# Point mutations in a helical minibinder against an Xcc1710-like protein

The target is an Xcc1710-like domain-containing protein from Acidithiobacillus. Its binding site is a largely hydrophobic surface, bordered by charged residues, that spans helices, strands and loops.

Target sequence: MKLHLQRDAHRNVIHAYGPQGIVIHGENYGQGLLVGAEWLHSPWGPEHADALEFSHFDEVVTRRPDIVLLGTGKHLHFPLELLRALRAAGLAVEVMDTSAACRTYNILLAEDRMVIAALLPPLA

Starting binder, 66 residues: DNNEIFSNPRYSLEELRKLSKEELEEMYEIFDSYKEMFAKKGLIGPQSEIIMEYIEEVLEEIEEQQ

This is the structural model for those sequences.
């Protein structure tokens, strides 16, 4: 029914991603993006994963999602100090390249999980 | 060749090879703890498992070169 369709229409589904950015509700985000089902913040984060800091995740900590998806750009990157700090803050993180994070975000969103994707641009 | 860049496990191993043995061991424990946190919520962290397997591969390479 109508309520179900309206809920789907409000949710931030990632419709496309590629070299030029990430597309949500017809808008292309060429810079970093922090996104949840009913909330979006862009620009977000540094240009490259090695400059990610815990302070970039203040909003994520406040929202307390079930899972954080960290999209590190075109390559998988392992910001150890950040991951340590996120764990200490009680956040569970899956680390992947940004394209994989976009796909995983849509799957988790469709399963009604409280997911937040923290996404550097696909080519970062 | 964009598909190879985004999906190529060679890039994952190259990033891990930049880390020291001690950093790799710590990162392994961090991802293992993420798996436990996911399990408490009824979730599976398949990327964490894949990354832990890659870390084991690089650690084995380091030990073979000693």
């Amino acid at each position: 029914m109508k309520l179900h369709l309206q809920r789907d229409a409000h949710r931030n589904v990632i419709h496309a991603y590629g070299p030029q950015g990430i597309v949500i509700h017809g808008e292309n985000y060429g810079q970093g993006l922090l996104v949840g089902a009913e909330w979006l913040h862009s620009p977000w984060g540094p240009e490259h994963a090695d400059a990610l800091e815990f302070s970039h995740f203040d909003e994520v900590v406040t929202r307390r999602p079930d899972i954080v998806l960290l999209g590190t750009g075109k390559h998988l990157h392992f910001p150890l100090e950040l991951l340590r700090a996120l764990r200490a803050a009680g956040l569970a993180v899956e680390v992947m390249d940004t394209s994989a994070a976009c796909r995983t975000y849509n799957i988790l969103l469709a399963e009604d999980r409280m997911v937040i994707a923290a996404l550097l641009p696909p080519l970062a | 060749d964009n598909n190879e860049i985004f999906s190529n496990p060679r890039y994952s191993l190259e990033e891990l090879r930049k880390l020291s043995k001690e950093e790799l061991e710590e990162m392994y424990e961090i991802f293992d703890s993420y798996k436990e946190m996911f399990a408490k919520k009824g979730l599976i962290g398949p990327q964490s498992e894949i990354i832990m397997e890659y870390i084991e591969e690089v650690l084995e390479e380091i030990e073979e070169q000693q």

Binder helix 1 lies by the target loop carrying H75 and F78. Helix 2 runs from target L80 past R87 to A92 and I67, and a loop leads into helix 3, which meets target E94, M96 and F78. All structures and outcomes are computed predictions, untested by experiment. Each design is compared with the template, the best design up to that point.

## Design 1: I51V

Given I51V, the model expects diminished binding. In the starting template, I51 on binder helix 3 rests against target F78. Valine is one carbon shorter and may fill that space less well, although the variant is not placed reliably enough to show its contacts. I51 is retained.

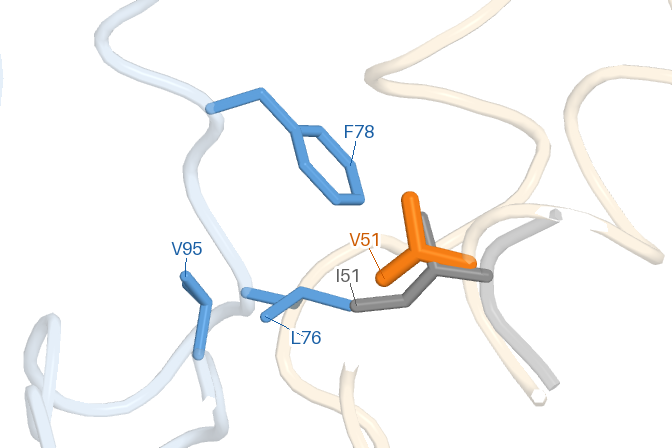
I51V overlaid on the template's pose near target L76, F78 and V95, with the old side chain gray, the new one orange and target residues blue. Throughout, dashed lines are the polar contacts of just the one model drawn; the text goes by what most predictions agree on, which may be fewer bonds.

## Design 2: F38E

With F38E, the complex is predicted to form less readily. F38 on binder helix 2 covers target I67, A92, V93 and E94, whereas the variant has no dependable binding geometry. Glutamate probably suffers from bringing a charge onto a mostly nonpolar patch, beside the like charge of target E94. The mutation is dropped.

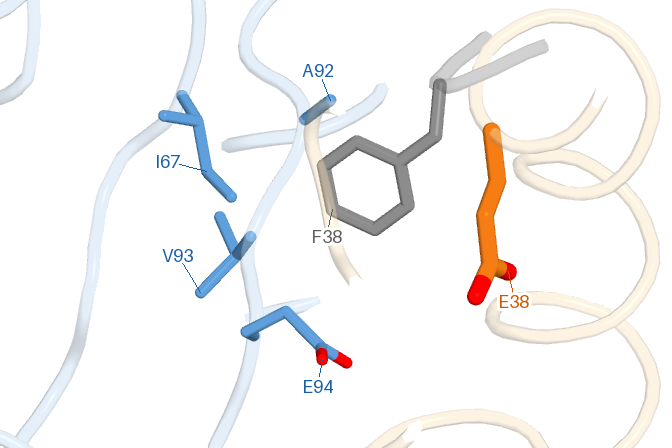
F38E overlaid on the template's pose, with target I67, A92, V93 and E94.

## Design 3: F38L

With F38L applied, predicted binding is greatly enhanced. Leucine keeps the contacts with target I67, A92 and E94 and gives up the one with V93. The contacts alone do not explain the gain, but a smaller side chain that remains hydrophobic may fit this patch better than a rigid ring. This design becomes the template.

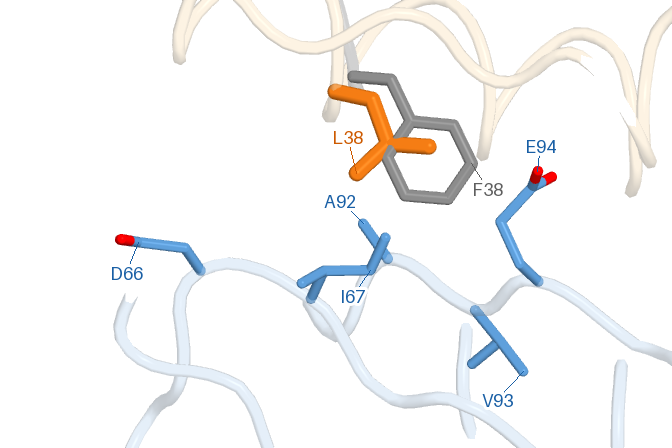
F38L beside target D66, I67, A92, V93 and E94.

## Design 4: I30Q

The expected effect of I30Q is much weaker binding. I30 on binder helix 2 lies against L83 and R84 of a target helix, and with glutamine the model cannot place the binder with confidence. An amide here would plausibly shed water without finding hydrogen-bond partners in return. The template keeps I30.

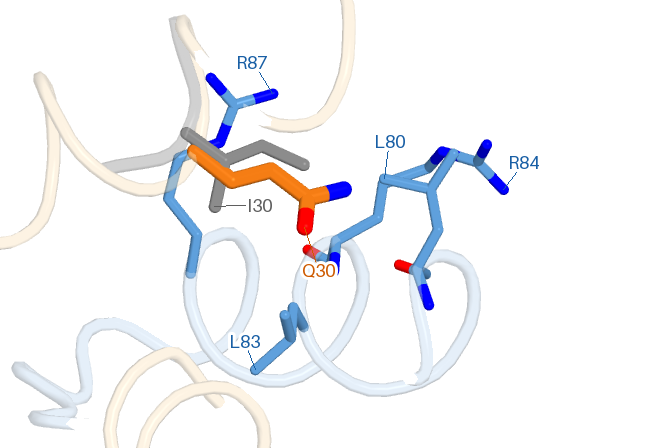
I30Q overlaid on the template's pose, with target L80, L83, R84 and R87.

## Design 5: E15Q

Computed against the template, E15Q is positive for binding. Both side chains reach target F78 from binder helix 1, and the neutral amide may be a better neighbor for the ring than a carboxylate. Elsewhere, binder I30 gains contact with target R87 and binder I51 with target L76, suggesting a closer overall fit. The template is now F38L+E15Q.

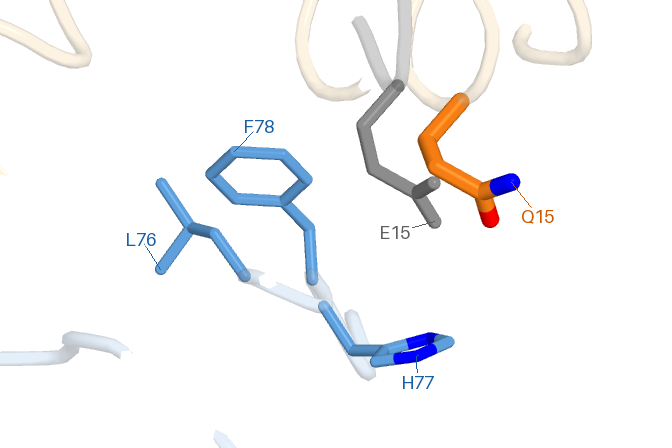
E15Q beside target L76, H77 and F78.

## Design 6: Q47G

Given Q47G, the model expects sharply diminished binding. Q47 on binder helix 3 hydrogen-bonds to the backbone of target V95 and leans on target M96, while also making a backbone hydrogen bond with target E94. Glycine preserves only the last of these, and binder I51 loses target L76. The missing side chain is the likely cause, perhaps compounded by glycine's tendency to loosen helices. Q47 stays.

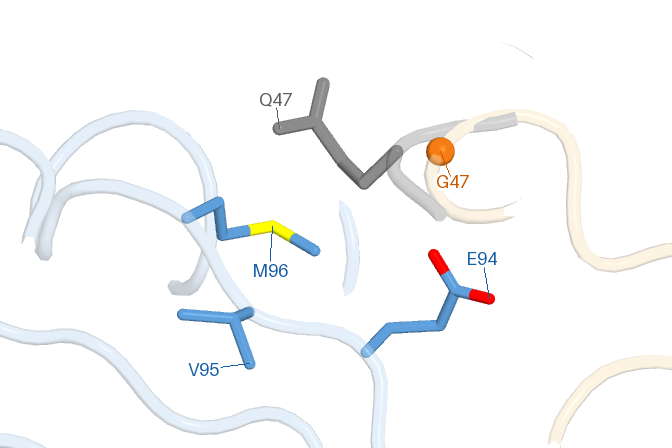
Q47G beside target E94, V95 and M96.

## Design 7: I51V

With I51V on the F38L+E15Q template, the complex is predicted to form far less readily. Binder I51 now spans target L76 and F78, but valine reaches only F78. Together with design 1, this suggests that the length of isoleucine matters as well as its hydrophobicity. The template is unchanged.

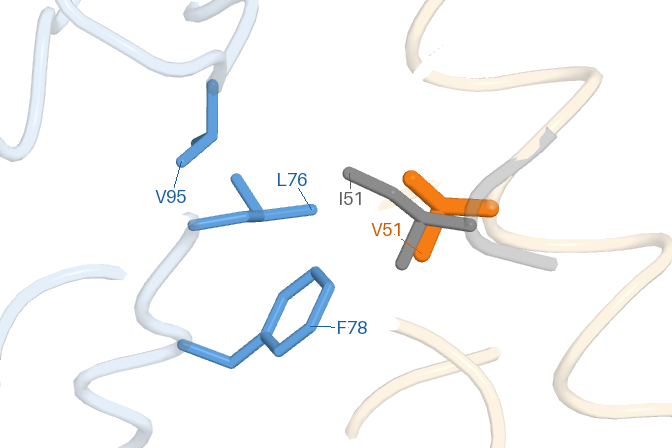
I51V beside target L76, F78 and V95.

## Design 8: G45H

With G45H applied, modelled binding is greatly reduced. G45, in the loop between binder helices 2 and 3, only grazes target E94, and the variant's placement is uncertain, so contacts explain little. The loop may need a backbone shape that favors glycine, or may lack room for a ring. G45 is kept.

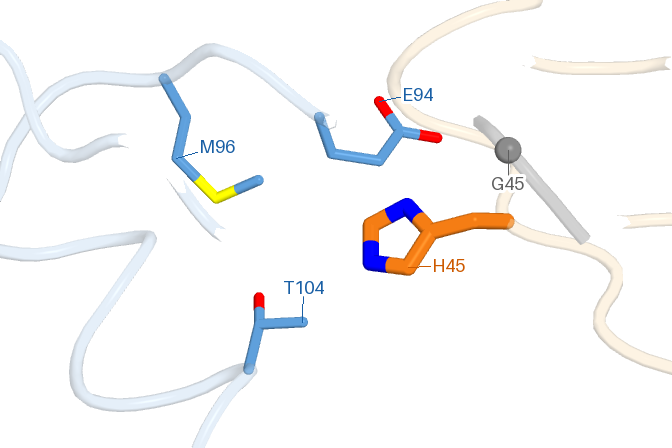
G45H beside target E94, M96 and T104.

## Design 9: L16Y

The predicted effect of L16Y is much weaker binding. Tyrosine still meets target F78 from binder helix 1, as leucine does. However, binder Y11 loses target H75, binder Q15 loses target F78, and binder I51 loses target L76. The larger ring appears to prop its neighbors away from the target loop, and it is not carried forward.

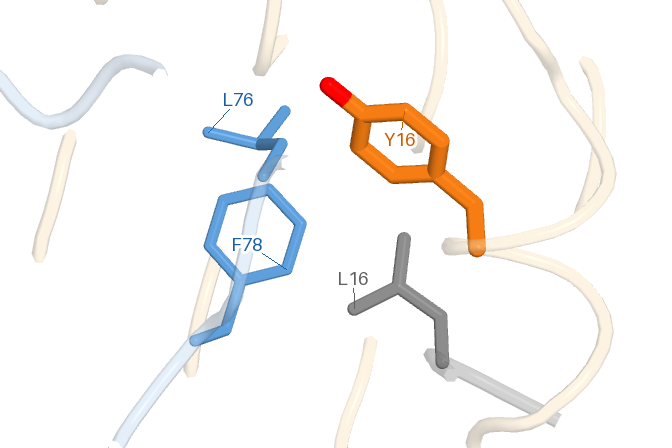
L16Y beside target L76 and F78.

## Design 10: E29Y

Computed against the template, E29Y is essentially flat for binding. E29 on binder helix 2 scarcely reaches target R87, whereas tyrosine lies against it. Binder M37 meanwhile loses target L91. The changes may offset each other, or this peripheral contact may be worth little. The template keeps E29.

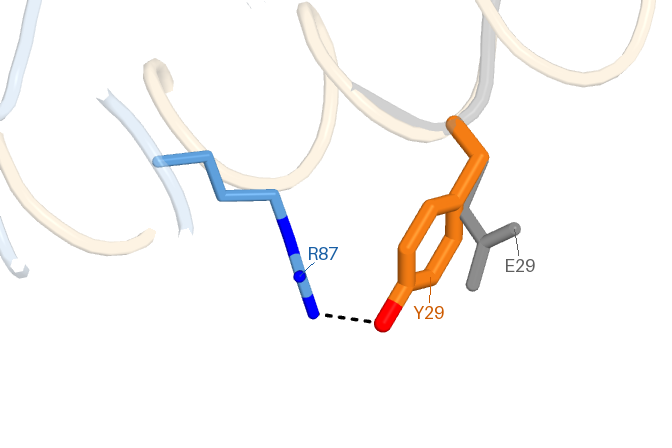
E29Y beside target R87.

## Design 11: M37E

Given M37E, the model expects severely diminished binding. M37 on binder helix 2 sits against target L91 and A92, and the variant yields no trustworthy complex. As at position 38, a carboxylate seems poorly suited to a nonpolar surface that cannot replace its surrounding water. M37 is retained.

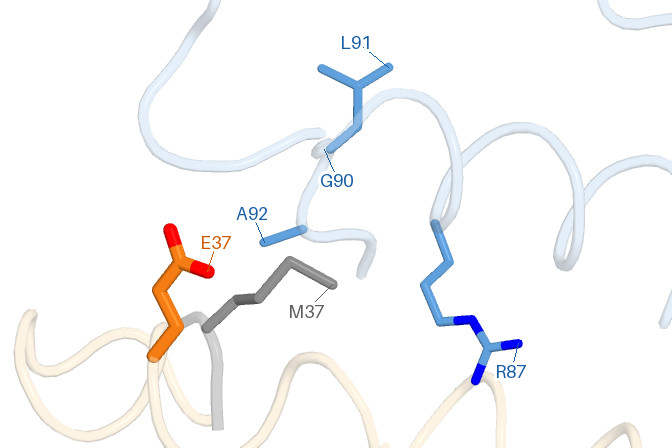
M37E overlaid on the template's pose, with target R87, G90, L91 and A92.

## Design 12: F31Y

With F31Y, the complex is predicted to form much less readily. F31 on binder helix 2 nestles among target F78, L83 and V95. Tyrosine adds only a hydroxyl, yet the binder's position becomes uncertain. This hydrophobic pocket probably offers the hydroxyl neither space nor a partner. F31 stays.

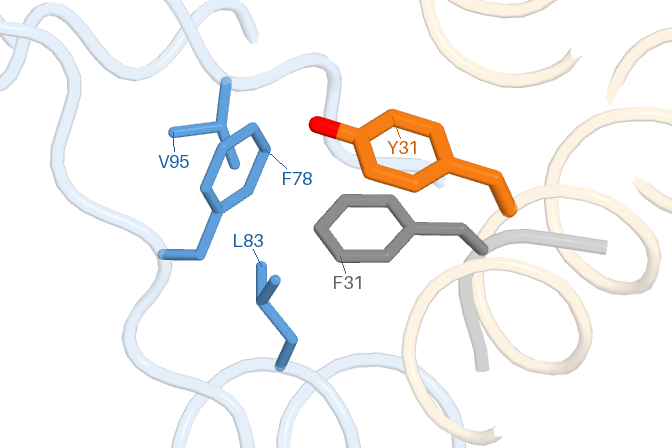
F31Y beside target F78, L83 and V95.

## Design 13: Q15A

With Q15A applied, predicted binding is reduced. Alanine still touches target F78, but binder I51 loses the contact with target L76 that appeared with E15Q. Glutamine outperforms both glutamate and alanine, which suggests that this helix 1 position benefits from reach without negative charge. Q15 is kept.

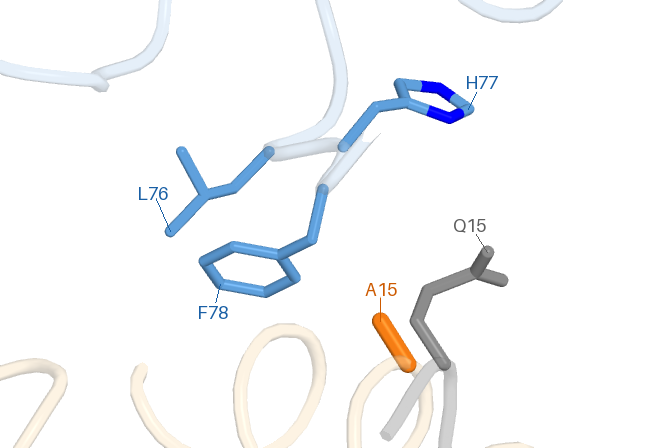
Q15A beside target L76, H77 and F78.

## Design 14: I30Q

The expected effect of I30Q on the F38L+E15Q template is again much weaker binding. Binder I30 here contacts target R87 as well as L83 and R84, and glutamine once more leaves the complex without a reliable geometry. E15Q apparently does not compensate for losing this nonpolar contact. The mutation is dropped.

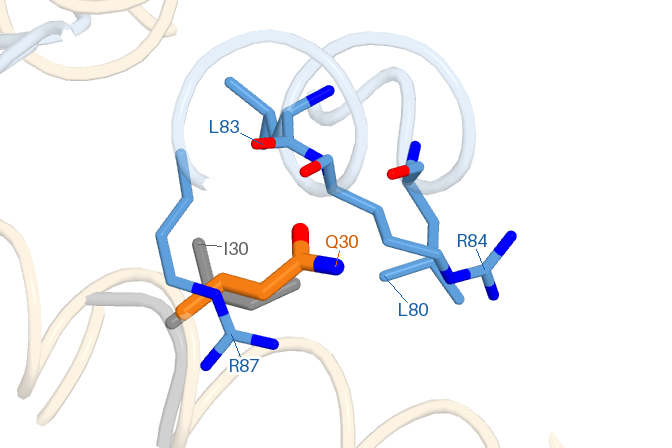
I30Q overlaid on the template's pose, with target L80, L83, R84 and R87.

## Design 15: L16I

Computed against the template, L16I is negative for binding. Both isomers contact target F78, but with isoleucine, binder I51 no longer reaches target L76. Branching nearer the backbone may shift how helix 1 seats. Taken with L16Y, this points to a preference for the shape of leucine, which remains in the template.

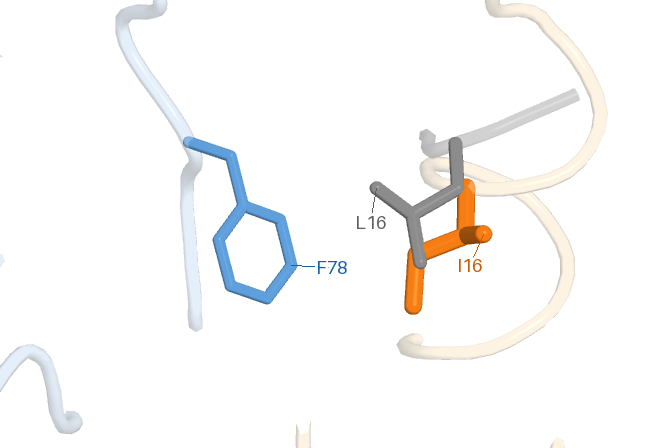
L16I beside target F78.

## Design 16: I30R

Given I30R, the model expects greatly diminished binding. Binder I30 fits among target L83, R84 and R87, whereas the arginine variant cannot be placed with any certainty. Both polar replacements fare badly, so lost hydrophobic packing is the simplest explanation, and repulsion from the target arginines may add to it here. I30 is retained.

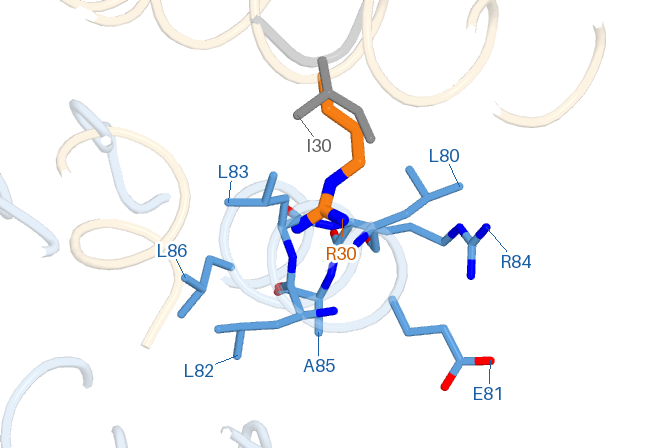
I30R overlaid on the template's pose, with target residues L80 through L86.

## Design 17: M27L

The predicted effect of M27L is stronger binding. Leucine on binder helix 2 meets target F78 and L80 just as methionine does, and binder M37 loses target L91, so the contacts do not account for the gain. Being less flexible, leucine may give up less freedom when it settles on this surface. The mutation is carried forward.

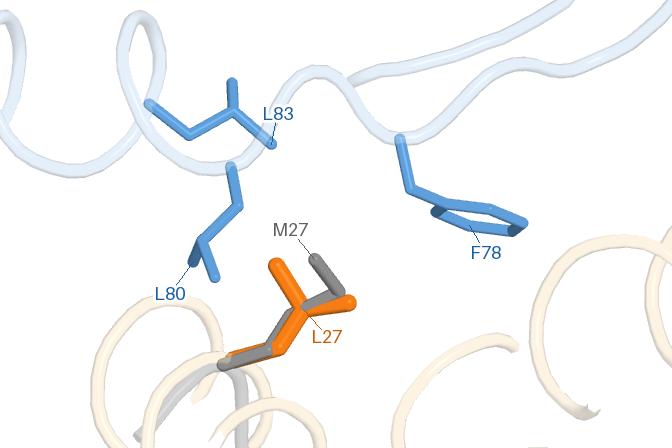
M27L beside target F78, L80 and L83.

## F38L+E15Q+M27L

The best design overall is F38L+E15Q+M27L. It is predicted to bind far better than the starting binder, and its interface is modelled with confidence.

Final sequence: DNNEIFSNPRYSLEQLRKLSKEELEELYEIFDSYKEMLAKKGLIGPQSEIIMEYIEEVLEEIEEQQ

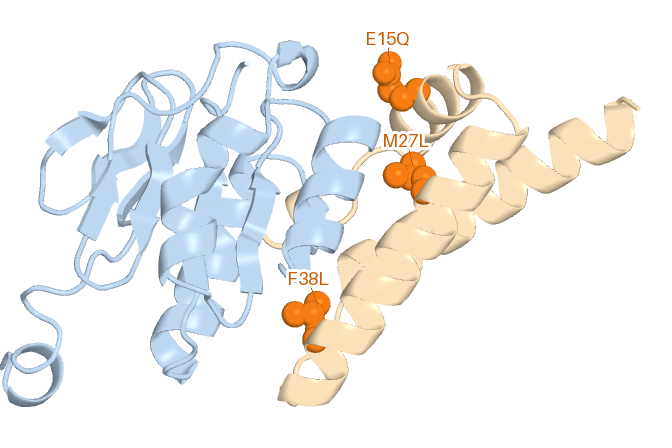
The final complex, with the target pale blue, the binder pale orange and the side chains from F38L+E15Q+M27L as orange spheres.

## What the target wants from a binder

The predictions favor a closely fitted hydrophobic face on binder helix 2. It comprises L27 against target F78 and L80, I30 against target L83, R84 and R87, F31 among target F78, L83 and V95, M37 by target A92, and L38 over target I67 and A92. Around target F78, they also favor neutral glutamine at binder position 15, leucine at 16, and isoleucine at 51, long enough to reach target L76.

Near target E94, the model prefers glycine at binder position 45 and a hydrogen-bonding glutamine at 47. The final complex also has salt bridges from binder E26 and K41 to target R84 and D66, and hydrogen bonds from binder Y34 and S48 to the target L83 backbone and E94, respectively, though no mutation tests them.

The predictions argue against polar or charged residues at binder position 30, acidic ones at 37 and 38, tyrosine at 16 or 31, isoleucine at 16, bulk at 45, and shortened side chains at 15, 47 and 51. At the nonpolar positions, they favor a precise match of shape over added size.